A lone tryptophan sits on a strand of the target site, close to an exposed strand backbone and a helix rich in charged residues. The target is coactosin from Anaeramoeba flamelloides, and the binder is a 113-residue nanobody.

Target sequence: MANVEDPAIEEAYNDVRDDNTESNWMACGYVGKTNDLEMIGTGSGGIDEMKSLFDATQVVYGYLRVIAGDEESKRPKFVFITWVGENCGVMRRARVSVHKADVKKVIKQFAIERMGTEESEFEYEDIMKEVRKVGGADYQGNW

Starting nanobody: QVQLQESGGGLVQAGGSLRLSCAASGNIGDINLVGWYRQAPGKEREFVAAISVGGNTGYADSVKGRFTISRDNAKNTVYLQMNSLKPEDTAVYYCASNMRSYWGQGTQVTVSS

Predicted starting complex, target first:
Amino acid sequence: MANVEDPAIEEAYNDVRDDNTESNWMACGYVGKTNDLEMIGTGSGGIDEMKSLFDATQVVYGYLRVIAGDEESKRPKFVFITWVGENCGVMRRARVSVHKADVKKVIKQFAIERMGTEESEFEYEDIMKEVRKVGGADYQGNW
Amino acid sequence: QVQLQESGGGLVQAGGSLRLSCAASGNIGDINLVGWYRQAPGKEREFVAAISVGGNTGYADSVKGRFTISRDNAKNTVYLQMNSLKPEDTAVYYCASNMRSYWGQGTQVTVSS
Repeated sequence: MANVEDPAIEEAYNDVRDDNTESNWMACGYVGKTNDLEMIGTGSGGIDEMKSLFDATQVVYGYLRVIAGDEESKRPKFVFITWVGENCGVMRRARVSVHKADVKKVIKQFAIERMGTEESEFEYEDIMKEVRKVGGADYQGNW
Repeated sequence: QVQLQESGGGLVQAGGSLRLSCAASGNIGDINLVGWYRQAPGKEREFVAAISVGGNTGYADSVKGRFTISRDNAKNTVYLQMNSLKPEDTAVYYCASNMRSYWGQGTQVTVSS
């Protein structure tokens, strides 16, 4: 199991959910070779800023707020992000699915999730296309 | 305690270049993420670029291809190379560490047309 008990993780998750905060993303990662997770970043630069943490040797569990819809009906939507670096190690990679479930006990509410091993899998426009598909009827936006 | 100090701002004509520096008083290698942000008059502060301790980078779409962030751990400094500057790049530029709990004083960049 992964240890997700660090209160900074839940605090950052709540900040990202709060539309009144500047923070629109947070990320946590492993402490060394342990199964303990710690906060590794937060900010207001969205997925483009979060990608600066996507190291080939690391796994990153991220949470992202995006604004979906048209100019008349904009709504926050939330995305669970999993980055799995190609050099993170066989045992670490094998445990991501189980450890991701532990992270989701803290990061509970999101519209979609996205997992990948290459930065090109986390482009803003591709994420937005997926977000719009799950909320298309409610937003009257472009699909 | 890590303090960040920006420098390198100035006045430049459109199409020109500037290089901003963000010098740290502590070991910048202990900071997971250092970023550049900017704030134009009457606007909210916005993300420009970030670099992690591992050297991976991220850029706002508005500066991608024109700006390059880099770090030199030996000099304890993060740089922002800004090329092909436009009037809309005019702002006070700030560097900040993880969690954005520590901001510098800022450096003014003015791009004239």

All structures and binding effects here are computed, not measured. Each trial is compared with the reference, the best design so far. Residues are numbered sequentially along each chain, not by an antibody scheme.

## Trial 1: Asp30Arg + Val34Ile

Q: Neither Asp30 nor Val34, in the binder's CDR1 loop, has a steady target contact. Does binding go down after Asp30Arg + Val34Ile?

A: No, predicted binding goes up, and this becomes the reference. Arg30 forms a salt bridge with target Glu38, Ile34 makes no steady contact, and binder Met99 loses touch with target Gly41 and Thr42. The bridge may help, but neither substitution is tested alone.

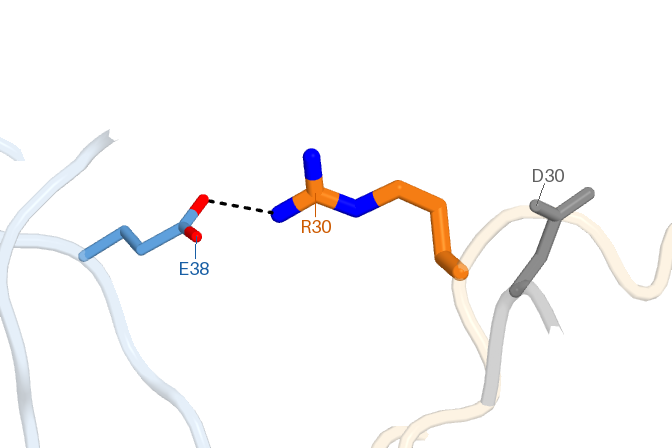
Asp30Arg beside target Glu38, with the old binder laid onto the new pose, the old side chain gray, the new one orange and the target blue. Here and below, any dashes link polar atoms that lie close in one sampled model; only those that persist from model to model count as bonds in the text.

## Trial 2: Asn56Leu

Q: Asn56 in CDR2 rests against target Ser52 and hydrogen-bonds to target Asp55 and the Phe54 backbone. Before ordering Asn56Leu, should we expect it to hurt?

A: Yes, predicted binding suffers badly, and no reliable pose emerges. Leucine is similar in size but cannot make those hydrogen bonds, which probably matter here.

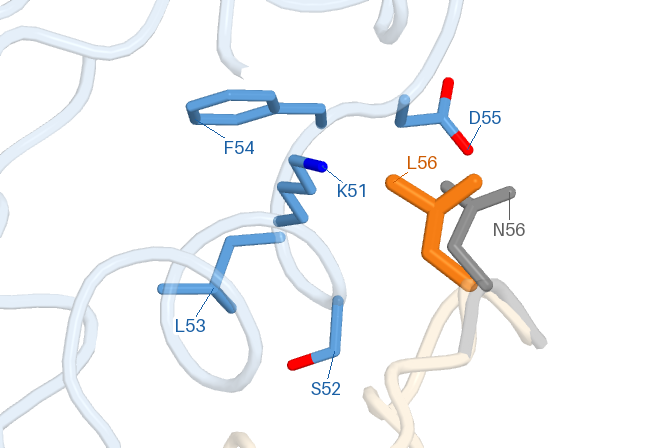
Asn56Leu laid onto the earlier pose, with target Lys51 through Asp55.

## Trial 3: Ser52Lys

Q: The binder's Ser52, in CDR2, hydrogen-bonds to the backbone of the target's own Ser52. What does Ser52Lys do?

A: It greatly weakens predicted binding and leaves the binder's placement uncertain. A long, charged chain probably cannot fit where a small hydroxyl meets the backbone.

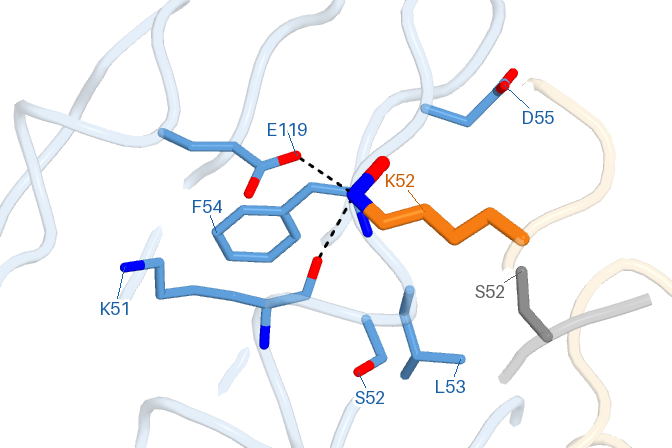
Ser52Lys with target Lys51 through Asp55 and Glu119.

## Trial 4: Ser52His

Q: The reference still has binder Ser52 and its backbone hydrogen bond. Is binding lower or higher after Ser52His?

A: Much lower in the prediction, again without a trustworthy pose. Histidine can hydrogen-bond, so size is the likely problem it shares with lysine.

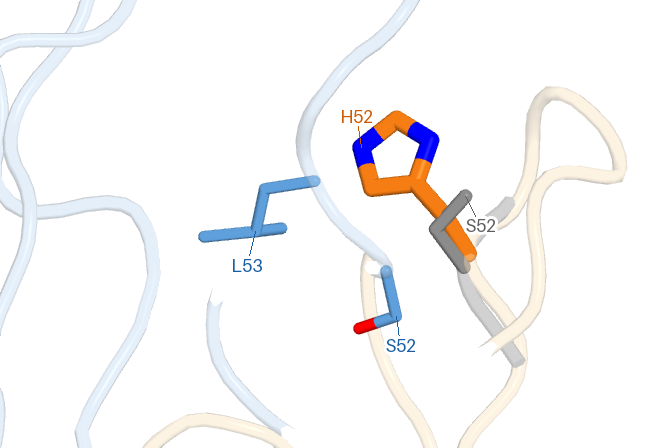
Ser52His with target Ser52 and Leu53.

## Trial 5: Asn98Arg

Q: Asn98 in CDR3 hydrogen-bonds to the backbone of target Ile40. Does binding drop with Asn98Arg?

A: Yes, predicted binding drops. Arginine only grazes target Met39, Ile40 and Gly41, and the hydrogen bond is gone. It may be too long to engage this strand.

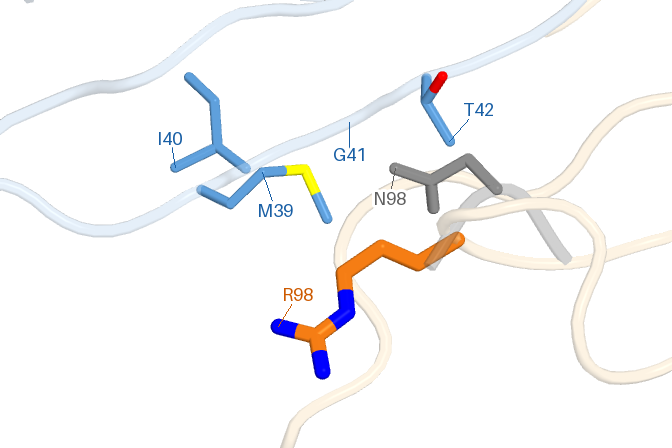
Asn98Arg with target Met39 through Thr42.

## Trial 6: Met99Pro

Q: Met99 in CDR3 lies against target Met39 and Ile40. Before Met99Pro goes on an order sheet, does it hurt binding?

A: No, it is predicted to help greatly, and it joins the reference. Proline keeps both contacts, while binder Asn98 gains a hydrogen bond to the target's Thr42 backbone and binder Tyr37 settles against target Glu49. Proline's rigid ring may hold the loop in a useful shape, outweighing a new like-charge approach between binder Glu44 and target Glu22.

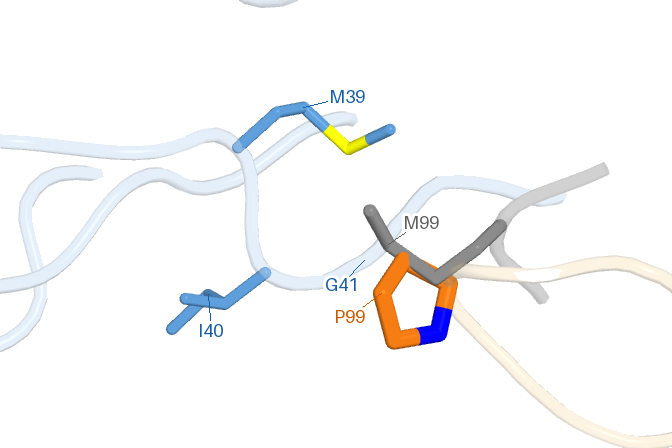
Met99Pro with target Met39, Ile40 and Gly41.

## Trial 7: Arg30Leu + Asn98His

Q: Binder Arg30 pairs with target Glu38, and binder Asn98 now meets target Gly41 and the Thr42 backbone. What does Arg30Leu + Asn98His do?

A: It sharply weakens predicted binding, with no dependable pose. Leucine cannot form the salt bridge and histidine may crowd the strand, but their effects cannot be separated.

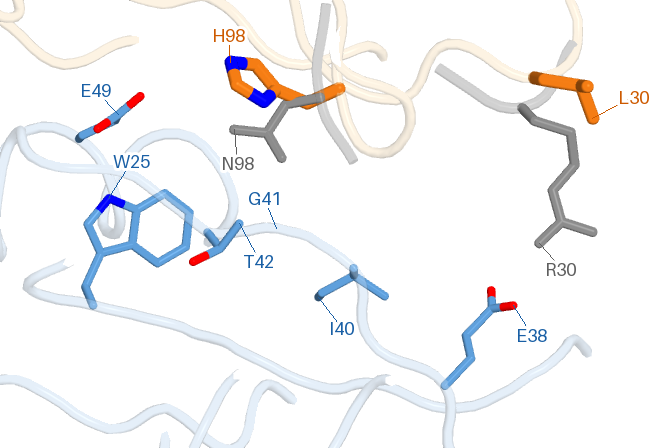
Arg30Leu + Asn98His laid onto the earlier pose, with target residues including Trp25, Glu38, Gly41 and Thr42.

## Trial 8: Leu33His

Q: Leu33 in CDR1 nestles against target Ser52 and Leu53. Does Leu33His leave binding lower or higher?

A: Far lower, as modelled. Histidine touches target Trp25 and Leu53, so contact survives, but a polar ring probably suits these hydrophobic neighbors less well than leucine does.

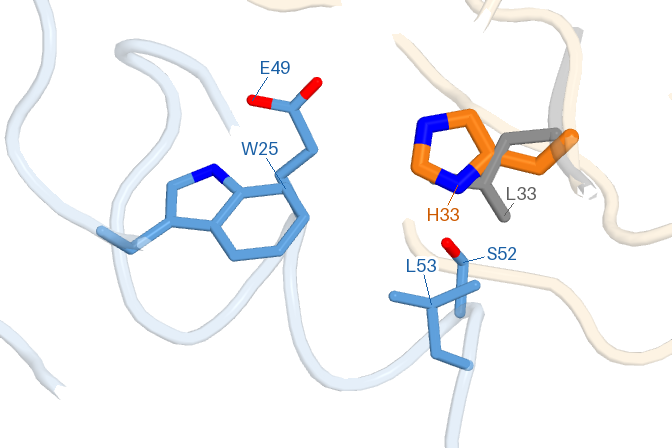
Leu33His with target Trp25, Glu49, Ser52 and Leu53.

## Trial 9: Ala50Phe

Q: Ala50 in CDR2 just brushes target Ser52. Does binding fall after Ala50Phe?

A: Yes, predicted binding falls steeply, and the binder cannot be placed with confidence. There is probably too little room for an aromatic ring against the helix.

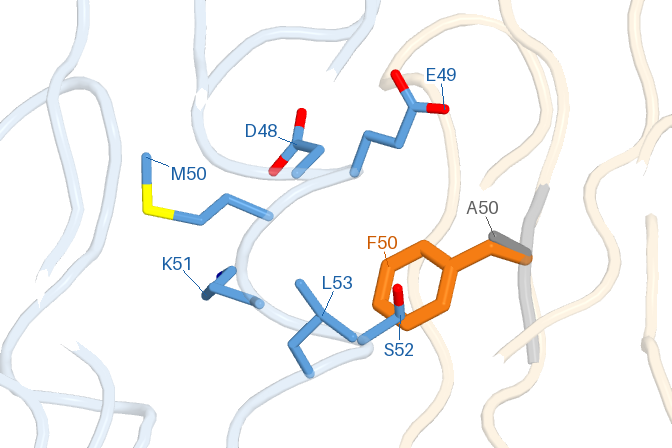
Ala50Phe laid onto the earlier pose, with target Asp48 through Leu53.

## Trial 10: Gly54Ser

Q: Gly54 in CDR2 makes only glancing contact with target Asp55. Would ordering Gly54Ser cost any binding?

A: No, it is predicted to be essentially neutral, and the reference keeps glycine. Serine adds a hydrogen bond to target Asp55, which perhaps only replaces bonds to water.

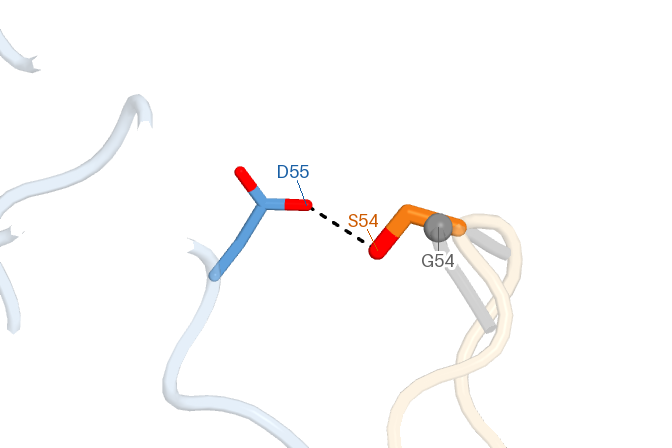
Gly54Ser with target Asp55.

## Trial 11: Thr57Tyr + Pro99Ile

Q: Thr57 in CDR2 skims target Lys51, Ser52 and Glu119, while binder Pro99 rests on target Met39 and Ile40. What does Thr57Tyr + Pro99Ile do?

A: It weakens predicted binding greatly. Tyrosine only skims target Lys51 and Ser52, and isoleucine keeps just target Ile40. Binder Asn32 and Asn98 lose their hydrogen bonds to the strand backbone, and binder Leu33 parts from target Ser52. That fits a loop-shaping role for proline, though tyrosine may share the blame.

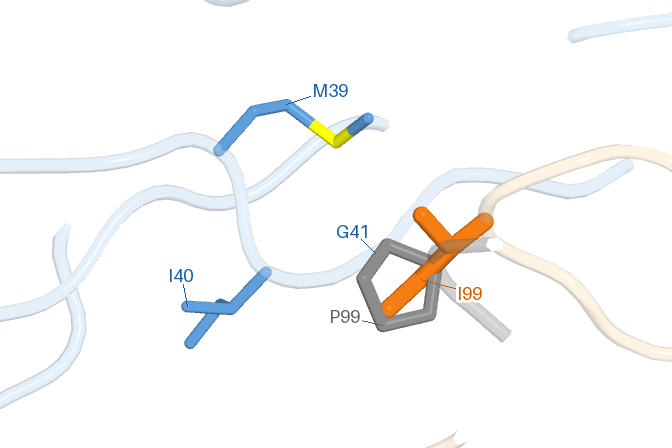
Pro99Ile with target Met39, Ile40 and Gly41.

## Trial 12: Gly54Asn

Q: Binder Gly54 still scarcely reaches target Asp55. Is binding lower or higher after Gly54Asn?

A: Higher in the prediction, and this becomes the reference. Asparagine lies against target Asp55. Since serine's hydrogen bond brings no clear gain, the benefit may come from the larger side chain's fuller contact.

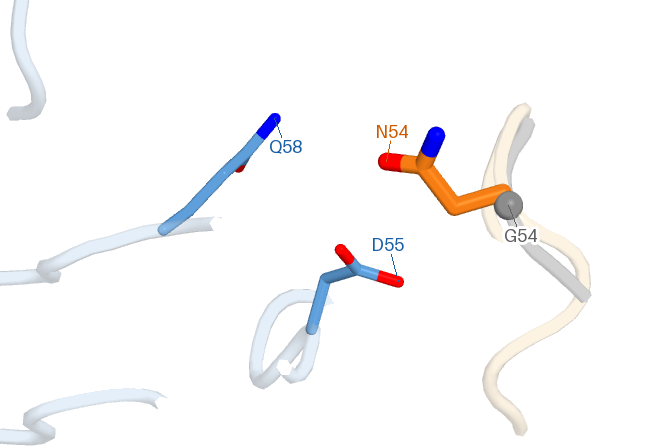
Gly54Asn with target Asp55 and Gln58.

## Trial 13: Tyr59Phe

Q: Tyr59 in CDR2 has only faint contact with target Asp48. Does binding go down with Tyr59Phe?

A: No, predicted binding stays about level, and tyrosine remains. Phenylalanine makes the same faint contact, suggesting that the hydroxyl adds little.

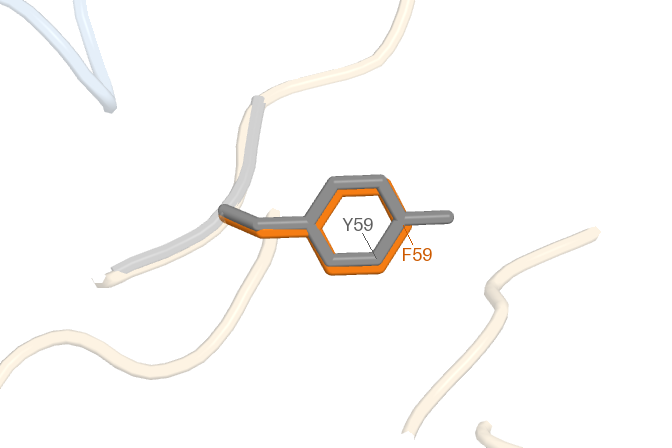
Tyr59Phe, with no target residue close enough to draw.

## Trial 14: Asn98Thr

Q: Binder Asn98 sits against target Gly41 and hydrogen-bonds to the Thr42 backbone. Before we order Asn98Thr, does it hurt?

A: No, it is computed to be essentially neutral, and the reference is unchanged. Threonine keeps both interactions, probably because it too is short and polar. Binder Arg45 gains a salt bridge to target Glu22, and hydrogen bonds link binder Tyr37 to the target's Ser44 backbone and the binder's Ala50 backbone to target Ser52. Why these additions bring no gain is unclear.

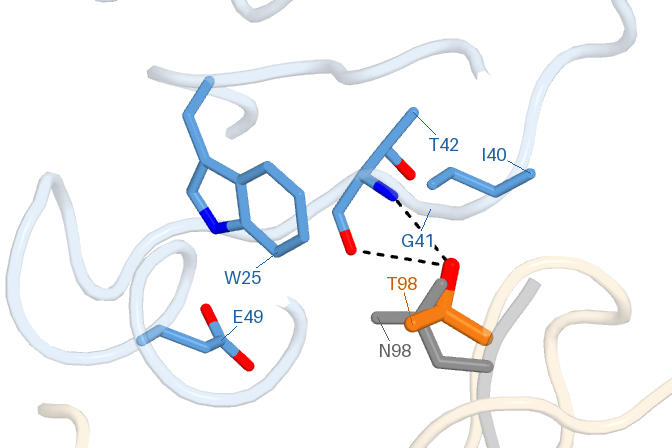
Asn98Thr with target Trp25, Ile40, Gly41, Thr42 and Glu49.

## Trial 15: Gly58Asp + Asn98Asp

Q: Gly58 in CDR2 grazes target Asp48 and Ser52, while binder Asn98 engages target Gly41 and Thr42. What does Gly58Asp + Asn98Asp do?

A: It severely weakens predicted binding, and the pose changes. Asp58 meets target Met91 and forms a salt bridge with target Arg95, while Asp98 brushes target Arg93. The acidic original site may repel the added negative charges, though neither substitution is isolated.

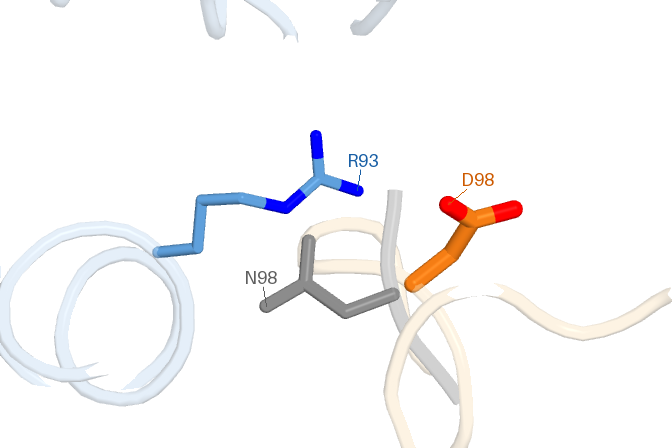
Asn98Asp beside target Arg93, with the old binder laid onto the new pose.

## What this target wants

The best design comes from trial 12 and carries Asp30Arg + Val34Ile + Gly54Asn + Met99Pro. Its predicted binding is far better than the start's, and its interface is modelled with confidence.

Final nanobody: QVQLQESGGGLVQAGGSLRLSCAASGNIGRINLIGWYRQAPGKEREFVAAISVNGNTGYADSVKGRFTISRDNAKNTVYLQMNSLKPEDTAVYYCASNPRSYWGQGTQVTVSS

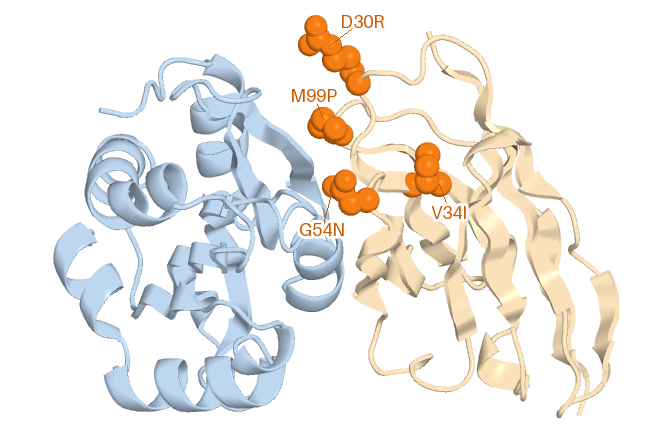
The final complex, with the target pale blue, the binder pale orange and side chains that differ from the start as orange spheres.

Along the target strand from Met39 to Thr42, the predictions favor proline at binder position 99 and short, neutral side chains that hydrogen-bond to the backbone: Asn32, and asparagine or threonine at 98. Binder Arg30 and Ile34 are favored as a pair, though the bridge to target Glu38 is not among the final contacts.

Around the helix, they favor hydrophobic binder Leu33 against target Trp25 and Leu53, small residues at binder positions 50 and 52, and asparagines at 54 and 56 facing target Asp55. In the binder's framework, Tyr37, Phe47 and Lys64 engage the target's acidic Asp48 and Glu49, although no trial tests them.

The predictions argue against bulk at binder positions 50 and 52, a polar ring at 33, arginine at 98 and loss of hydrogen bonding at 56. More tentatively, they also disfavor adding negative charge opposite this already acidic surface.